# Reading mutations in a nanobody against an Enterococcus protein

The target is a BD-FAE-like domain-containing protein from Enterococcus.

Target sequence: MKILPITMEDTQNKLTVHAMGYVMDTIPEIDPNRRRPAIIICPGGGYHRLSPRESEPVAIQMLALGYQAFILQYSVDAESFYPKQLFQLAHLIRYVRQHAMEFTVDPEKIVVAGFSAVGHLT

Starting nanobody, numbered sequentially rather than by an antibody scheme: QLQLVESGGGLVQAGGSLRLSCTASGSIIQMGWFRQGPGKEREFVAVIIVVTGRTYYVDSVKGRFTISRDNAKNTLYLQMNSLKSEDTAVYYCAAFLEEDDGGFYWGKGTRVTVSS

Every complex described here is a computed model, and every binding outcome is a prediction drawn from such models rather than a measurement.

## Step 1: D100G

D100G removes an acidic side chain from the binder's third binding loop, CDR3, where D100 hydrogen-bonds through its backbone to target R94. What the mutation produces, in the prediction, is essentially unaltered binding.

G100 keeps that bond, which needs no side chain and so probably explains the tolerance. Nearby, binder L97 and D101 lose their backbone bonds to target R94, while binder E98 gains one. The starting design remains the parent sequence, the best so far and the basis for the next mutation.

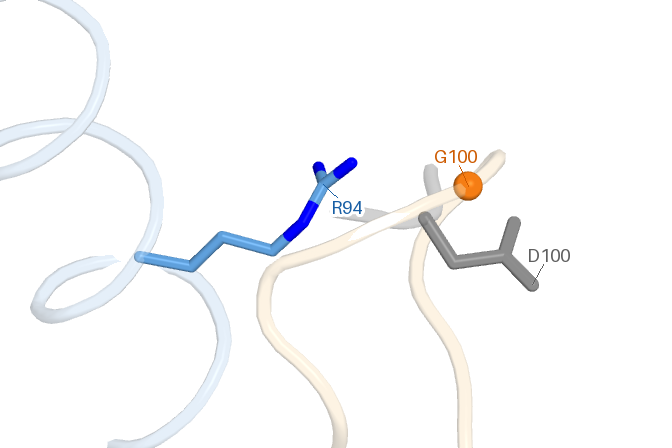
D100G beside target R94, with the old side chain in gray, the new residue in orange and the target in blue. The close-ups each come from a single predicted structure, whose polar contacts are dashed; a bond that most other predictions lack is treated as absent in the text.

## Step 2: V51Y

In the second binding loop, CDR2, V51 rests against target E108 and I110, and V51Y swaps it for an aromatic residue. With V51Y in place, the binder is predicted to underperform the parent sequence.

The tyrosine lies against target R97 and touches neither of valine's partners. Its ring may be too large for the space valine occupies, and V51 stays.

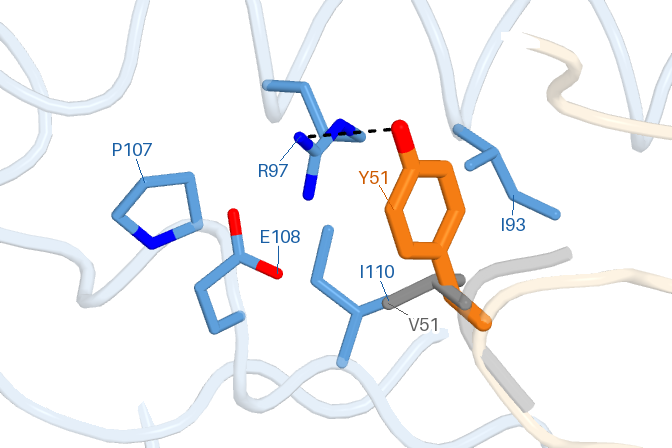
V51Y among target I93, R97, P107, E108 and I110.

## Step 3: T52L

T52L replaces a small polar CDR2 residue, in contact with target V111, with a larger nonpolar one. Introduced into the binder, it gives a predicted affinity that is improved.

L52 meets I110 and V112 on a target strand. Binder V51 shifts from target E108 and I110 to R97, and binder Y56 picks up target A117. Leucine probably covers this hydrophobic patch better than threonine, with no hydroxyl to pull away from water. T52L joins the parent sequence.

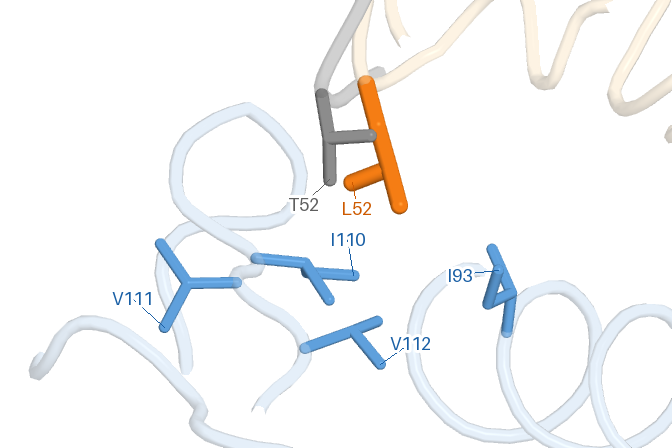
T52L with target I93, I110, V111 and V112.

## Step 4: M31E

M31E puts a negative charge at the end of the first binding loop, CDR1, where methionine has no lasting contact with the target. The models suggest that it leaves the binder holding on about as tightly.

E31 also stays clear of the target, a likely reason for the small effect. Changes elsewhere, including a new hydrogen bond from binder Q30 to the backbone of target L86, bring no net benefit. The parent sequence keeps M31.

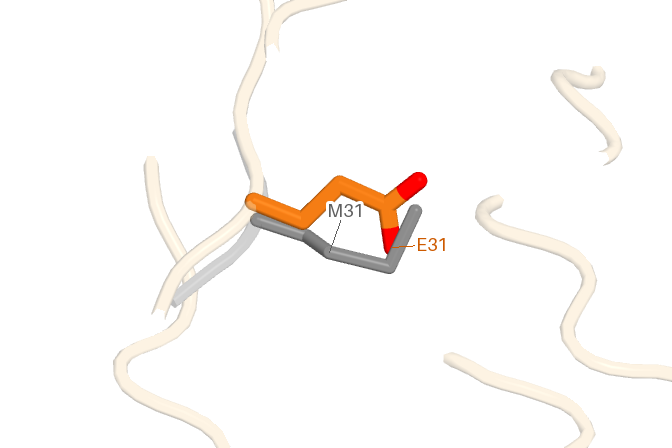
M31E, with no target residue close enough to be drawn.

## Step 5: F96M

F96, early in CDR3, lies against A90, H91 and R94 on a target helix. F96M trades its ring for a flexible chain. What this produces, where the target is concerned, is much the same predicted binding.

Methionine reaches the same residues, so the site does not seem to require an aromatic ring. The backbone of binder F104 also switches its hydrogen bonding from target Q12 to D10 and N13. The mutation is not carried forward.

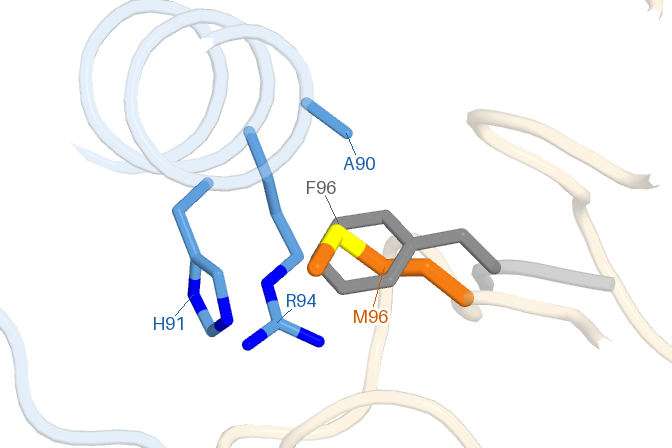
F96M against target A90, H91 and R94.

## Step 6: F104V

F104V shrinks a residue late in CDR3 that touches target F87 and A90 and makes a backbone hydrogen bond to Q12. With valine in place, the binder is expected to roughly match the parent sequence.

V104 retains only the contact with F87. Binder I29 and V51 gain contacts with target A90 and I93, respectively, which may offset the loss. The parent sequence keeps F104.

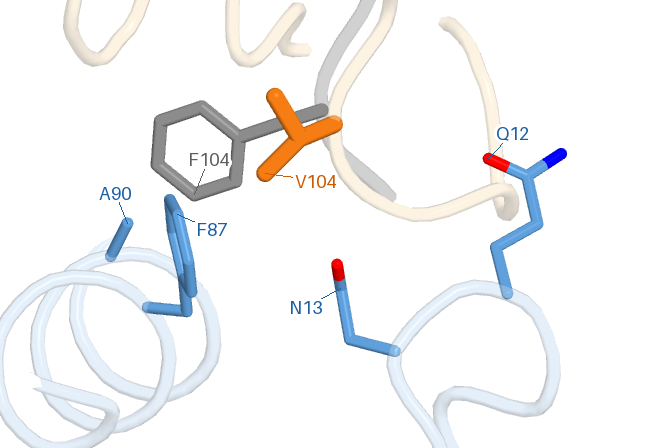
F104V near target Q12, N13, F87 and A90.

## Step 7: V47Y

V47 sits at the start of CDR2, against L86 on the target helix. Introduced into the binder, V47Y gives a computed affinity that is compromised.

Y47 still touches L86, so the contacts alone do not explain the decline. One possibility is that the larger ring crowds a spot already well filled by valine. The mutation is dropped.

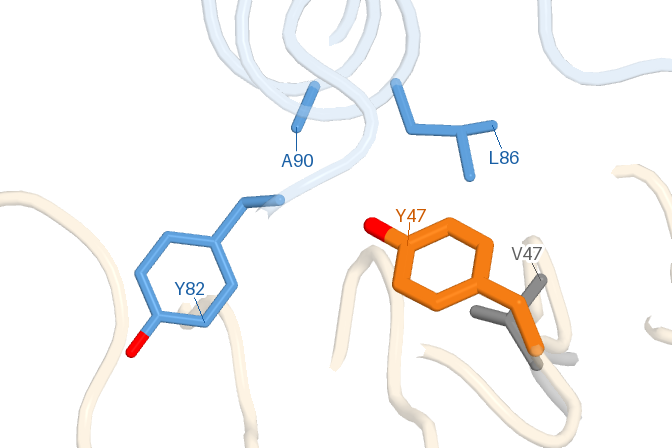
V47Y with target Y82, L86 and A90.

## Step 8: V51W

V51W installs the largest side chain at a CDR2 position where valine now leans on target R97. By prediction, it leaves the nanobody binding the target less tightly.

Tryptophan contacts target I93 instead, and binder Y56 loses target A117. Taken with V51Y, this suggests that the position has little room for bulk, even when the ring finds a hydrophobic partner. V51 stays.

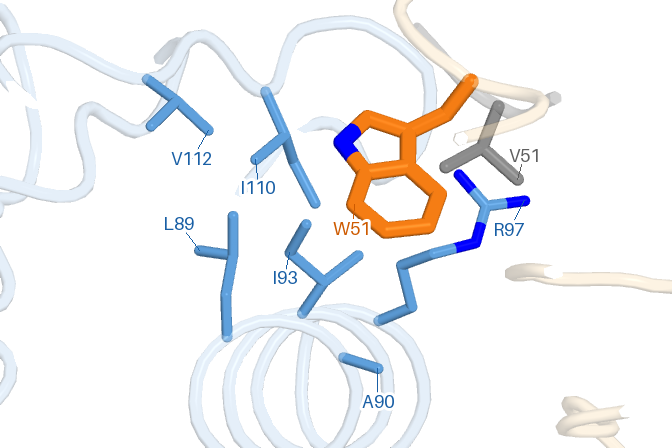
V51W among target L89, A90, I93, R97, I110 and V112.

## Step 9: V51E

V51E places a carboxylate where valine touches the positively charged target R97. What it produces in the models is far weaker binding.

E51 does form a salt bridge with R97, while binder Y56 again loses target A117. Stripping water from a charge near target I93 and I110 may cost more than the bridge repays. Like the two aromatics, glutamate is also longer than valine, so a compact nonpolar residue seems to suit this site. The parent sequence is unchanged.

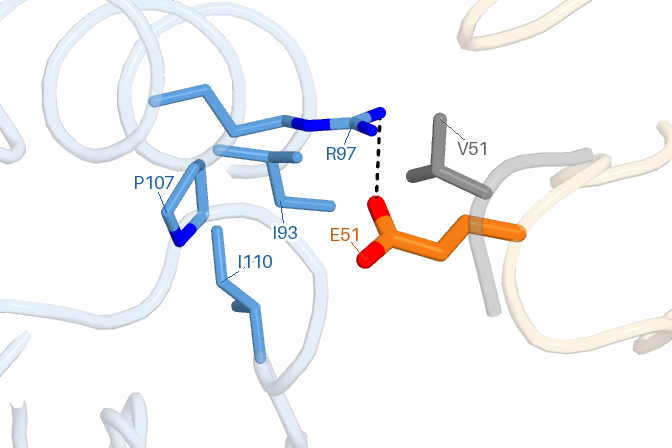
V51E near target I93, R97, P107 and I110.

## Step 10: G102S

G102S adds a small polar side chain to a CDR3 glycine whose backbone hydrogen-bonds to target R94. With G102S in place, the modeled binder performs about as well as the parent sequence.

Serine preserves the bond, suggesting that the loop can do without glycine's flexibility here. Farther off, binder K62 gains packing and a hydrogen bond with target H120, to no clear advantage. G102 is retained.

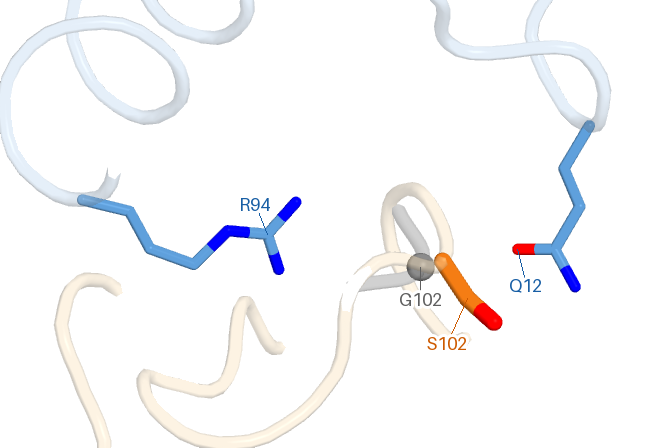
G102S with target Q12 and R94.

## Step 11: F104Y

F104Y adds a hydroxyl to the CDR3 residue that rests on target F87 and A90 and bonds through its backbone to Q12. Introduced into the binder, it gives a predicted affinity that is largely conserved.

Like valine, tyrosine keeps only F87, while binder F44 gains target A117. Nonpolar contact with F87 is common to all three residues tried at position 104 and may be what counts there. The parent sequence keeps phenylalanine.

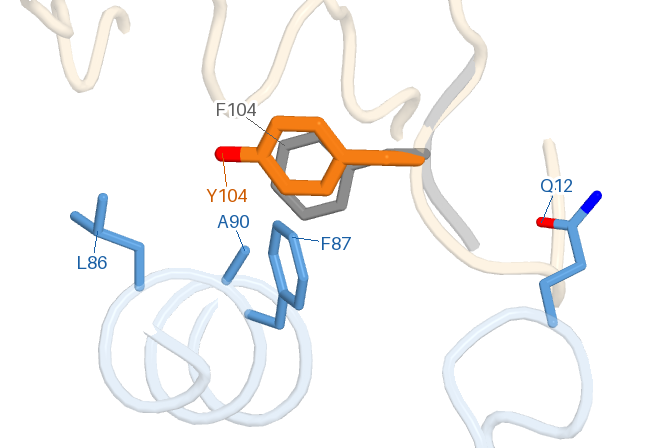
F104Y beside target Q12, L86, F87 and A90.

## Step 12: G103H

G103H gives a side chain to a CDR3 glycine that only grazes target D10 and Q12. The mutation is expected to leave the nanobody binding about as tightly as before.

Histidine settles against Q12. Meanwhile, binder D101 and G102 give up their backbone bonds to target R94 and binder E98 gains one, so gains and losses may cancel. G103H is not kept.

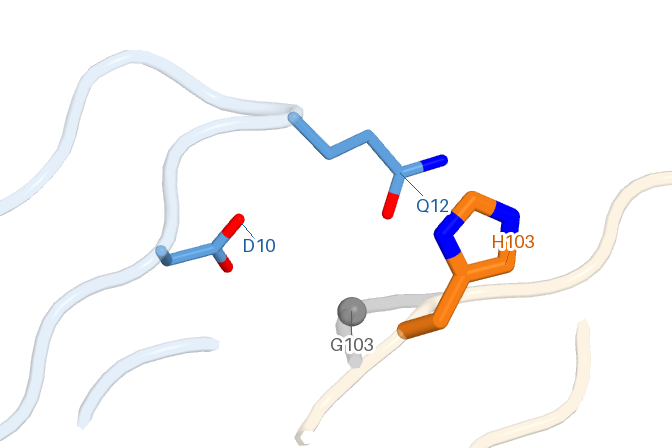
G103H next to target D10 and Q12.

## Step 13: L52I

L52I moves the branch point of the CDR2 side chain that covers target I110 and V112. What it produces is predicted binding that is about unchanged.

Isoleucine holds V112 but loses I110, while binder V51 gains target I93. Since the two isomers fare alike, size and hydrophobicity probably matter more here than exact shape. Leucine remains in the parent sequence.

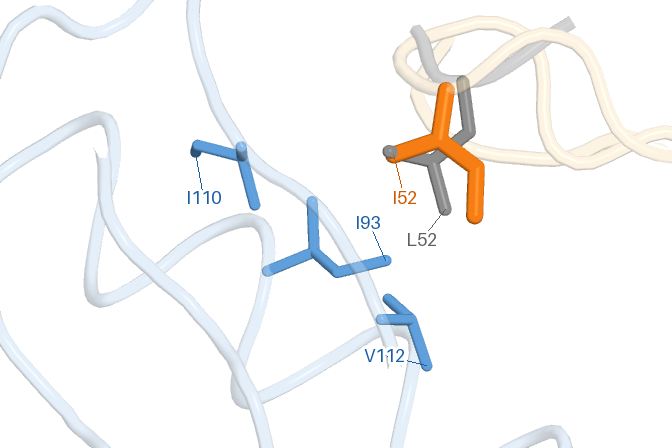
L52I against target I93, I110 and V112.

## Step 14: R54K

R54, in CDR2, donates a hydrogen bond to the backbone of target V112. R54K keeps the positive charge on a shorter side chain. With lysine in place, the binder is predicted to stay roughly level with the parent sequence.

K54 makes no persistent contact with the target. The arginine's bond therefore appears to add little, perhaps because water can satisfy the same groups. R54 stays.

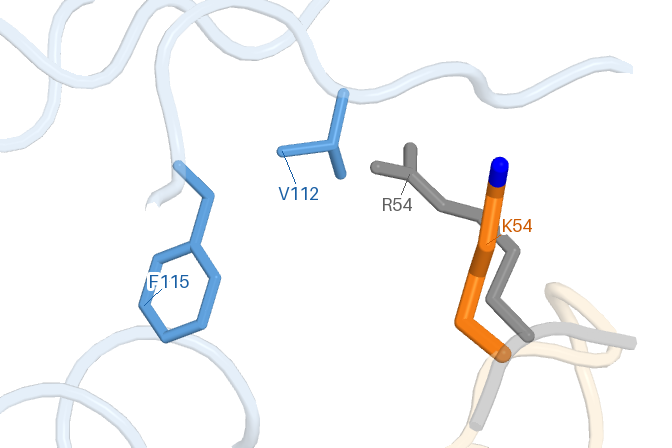
R54K near target V112 and F115.

## Step 15: F96L

F96L puts a branched aliphatic side chain where the CDR3 ring meets target A90, H91 and R94. Introduced into the binder, it gives a computed affinity that is improved.

L96 keeps those partners. Binder I29 gains target A90, and the backbone of binder F104 moves from target Q12 to D10 and N13, while binder Y56 and D101 lose target A117 and R94, respectively. F96M brings the same gains without an improvement, so they cannot be the whole explanation. Leucine, smaller than phenylalanine and less flexible than methionine, may simply fit the helix surface better. F96L joins T52L in the parent sequence.

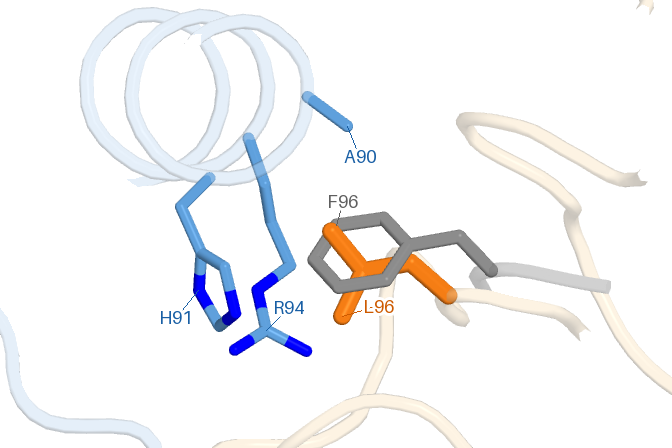
F96L against target A90, H91 and R94.

## Step 16: I29M

I29, in CDR1, sits on the same target helix, touching A90, I93 and R94. I29M makes this side chain longer and unbranched. In the prediction, it leaves the nanobody binding far less tightly.

Methionine keeps I93 and R94 but trades A90 for R97. Binder E98 loses its packing against target R97, and binder V47 loses target L86. The longer chain may intrude on E98 and unsettle the fit along the helix. I29 is retained.

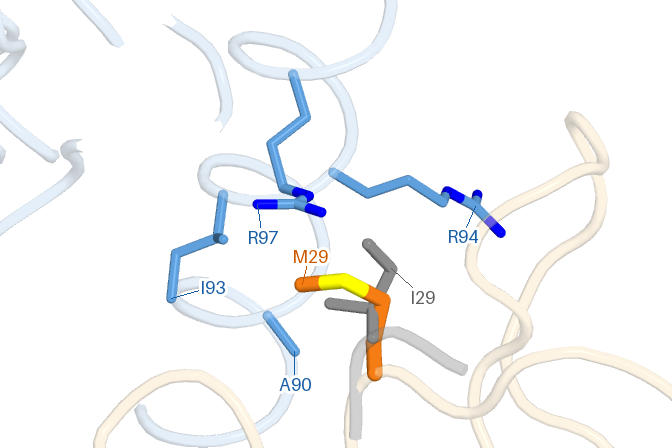
I29M with target A90, I93, R94 and R97.

## Step 17: R54S

R54S removes both length and charge from the CDR2 arginine that bonds to the backbone of target V112. What it produces, according to the models, is nearly unaltered binding.

Serine has no stable target partner, and binder Y56 gains a contact with target H120. Together with R54K, this suggests that neither the bond nor the charge is essential. The parent sequence keeps R54.

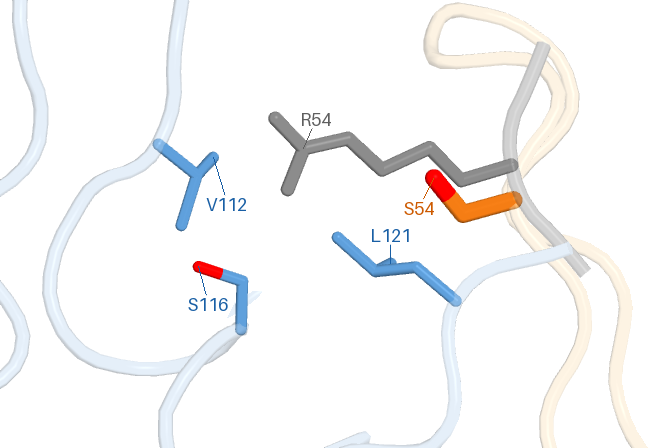
R54S near target V112, S116 and L121.

## Step 18: L52P

In the current parent sequence, L52 nestles against target I93 and V112. L52P replaces it with a residue whose side chain closes back onto the backbone. With proline in place, the binder is predicted to fall far short of the parent sequence.

The models give no reliable placement for this variant, so its contacts cannot be read. Proline restricts the backbone and lacks both an amide hydrogen and leucine's reach, so it may distort CDR2 and uncover the hydrophobic patch. L52 stays.

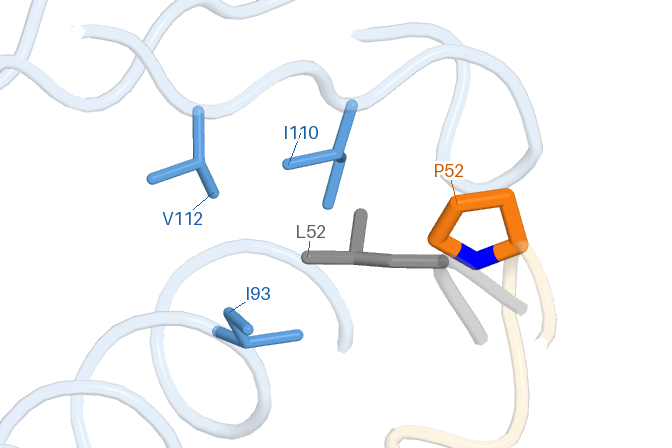
L52P laid onto the pose of the parent sequence, with target I93, I110 and V112.

## The resulting design: T52L+F96L

The best design overall carries T52L+F96L. It is predicted to bind far better than the starting nanobody, with moderate confidence in the modeled interface.

Final sequence: QLQLVESGGGLVQAGGSLRLSCTASGSIIQMGWFRQGPGKEREFVAVIIVVLGRTYYVDSVKGRFTISRDNAKNTLYLQMNSLKSEDTAVYYCAALLEEDDGGFYWGKGTRVTVSS

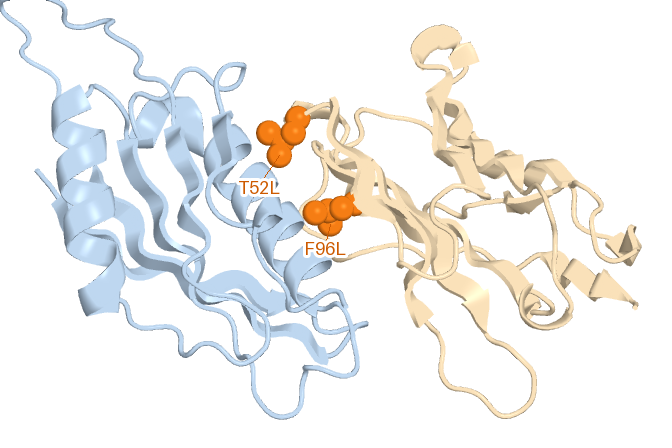
The whole final complex, with the target in pale blue, the binder in pale orange and the side chains of binder L52 and L96 as orange spheres.

## What this target wants from a binder

The predictions favor branched aliphatic side chains of closely matched size against the target helix around L86 to R97 and the neighboring strand at I110 and V112. On the binder, that means isoleucine at 29 and leucine at 96 around target A90 and R94, valine at 47 against target L86, and valine at 51 beside target R97. Leucine or isoleucine at 52 serves to cover target V112.

Around this core, the modeled CDR3 backbone hydrogen-bonds to target R94 and Q98, and binder E98 forms a salt bridge with target R97, although no step mutates E98. Binder position 104 accepts phenylalanine, tyrosine or valine against target F87. Positions 31, 54, 100, 102 and 103 tolerate the mutations tried without benefiting from them.

The predictions disfavor large aromatics at binder positions 47 and 51 and, more strongly, glutamate at 51, methionine at 29 and proline at 52. In this series, they favor a close nonpolar fit over added bulk or an extra salt bridge.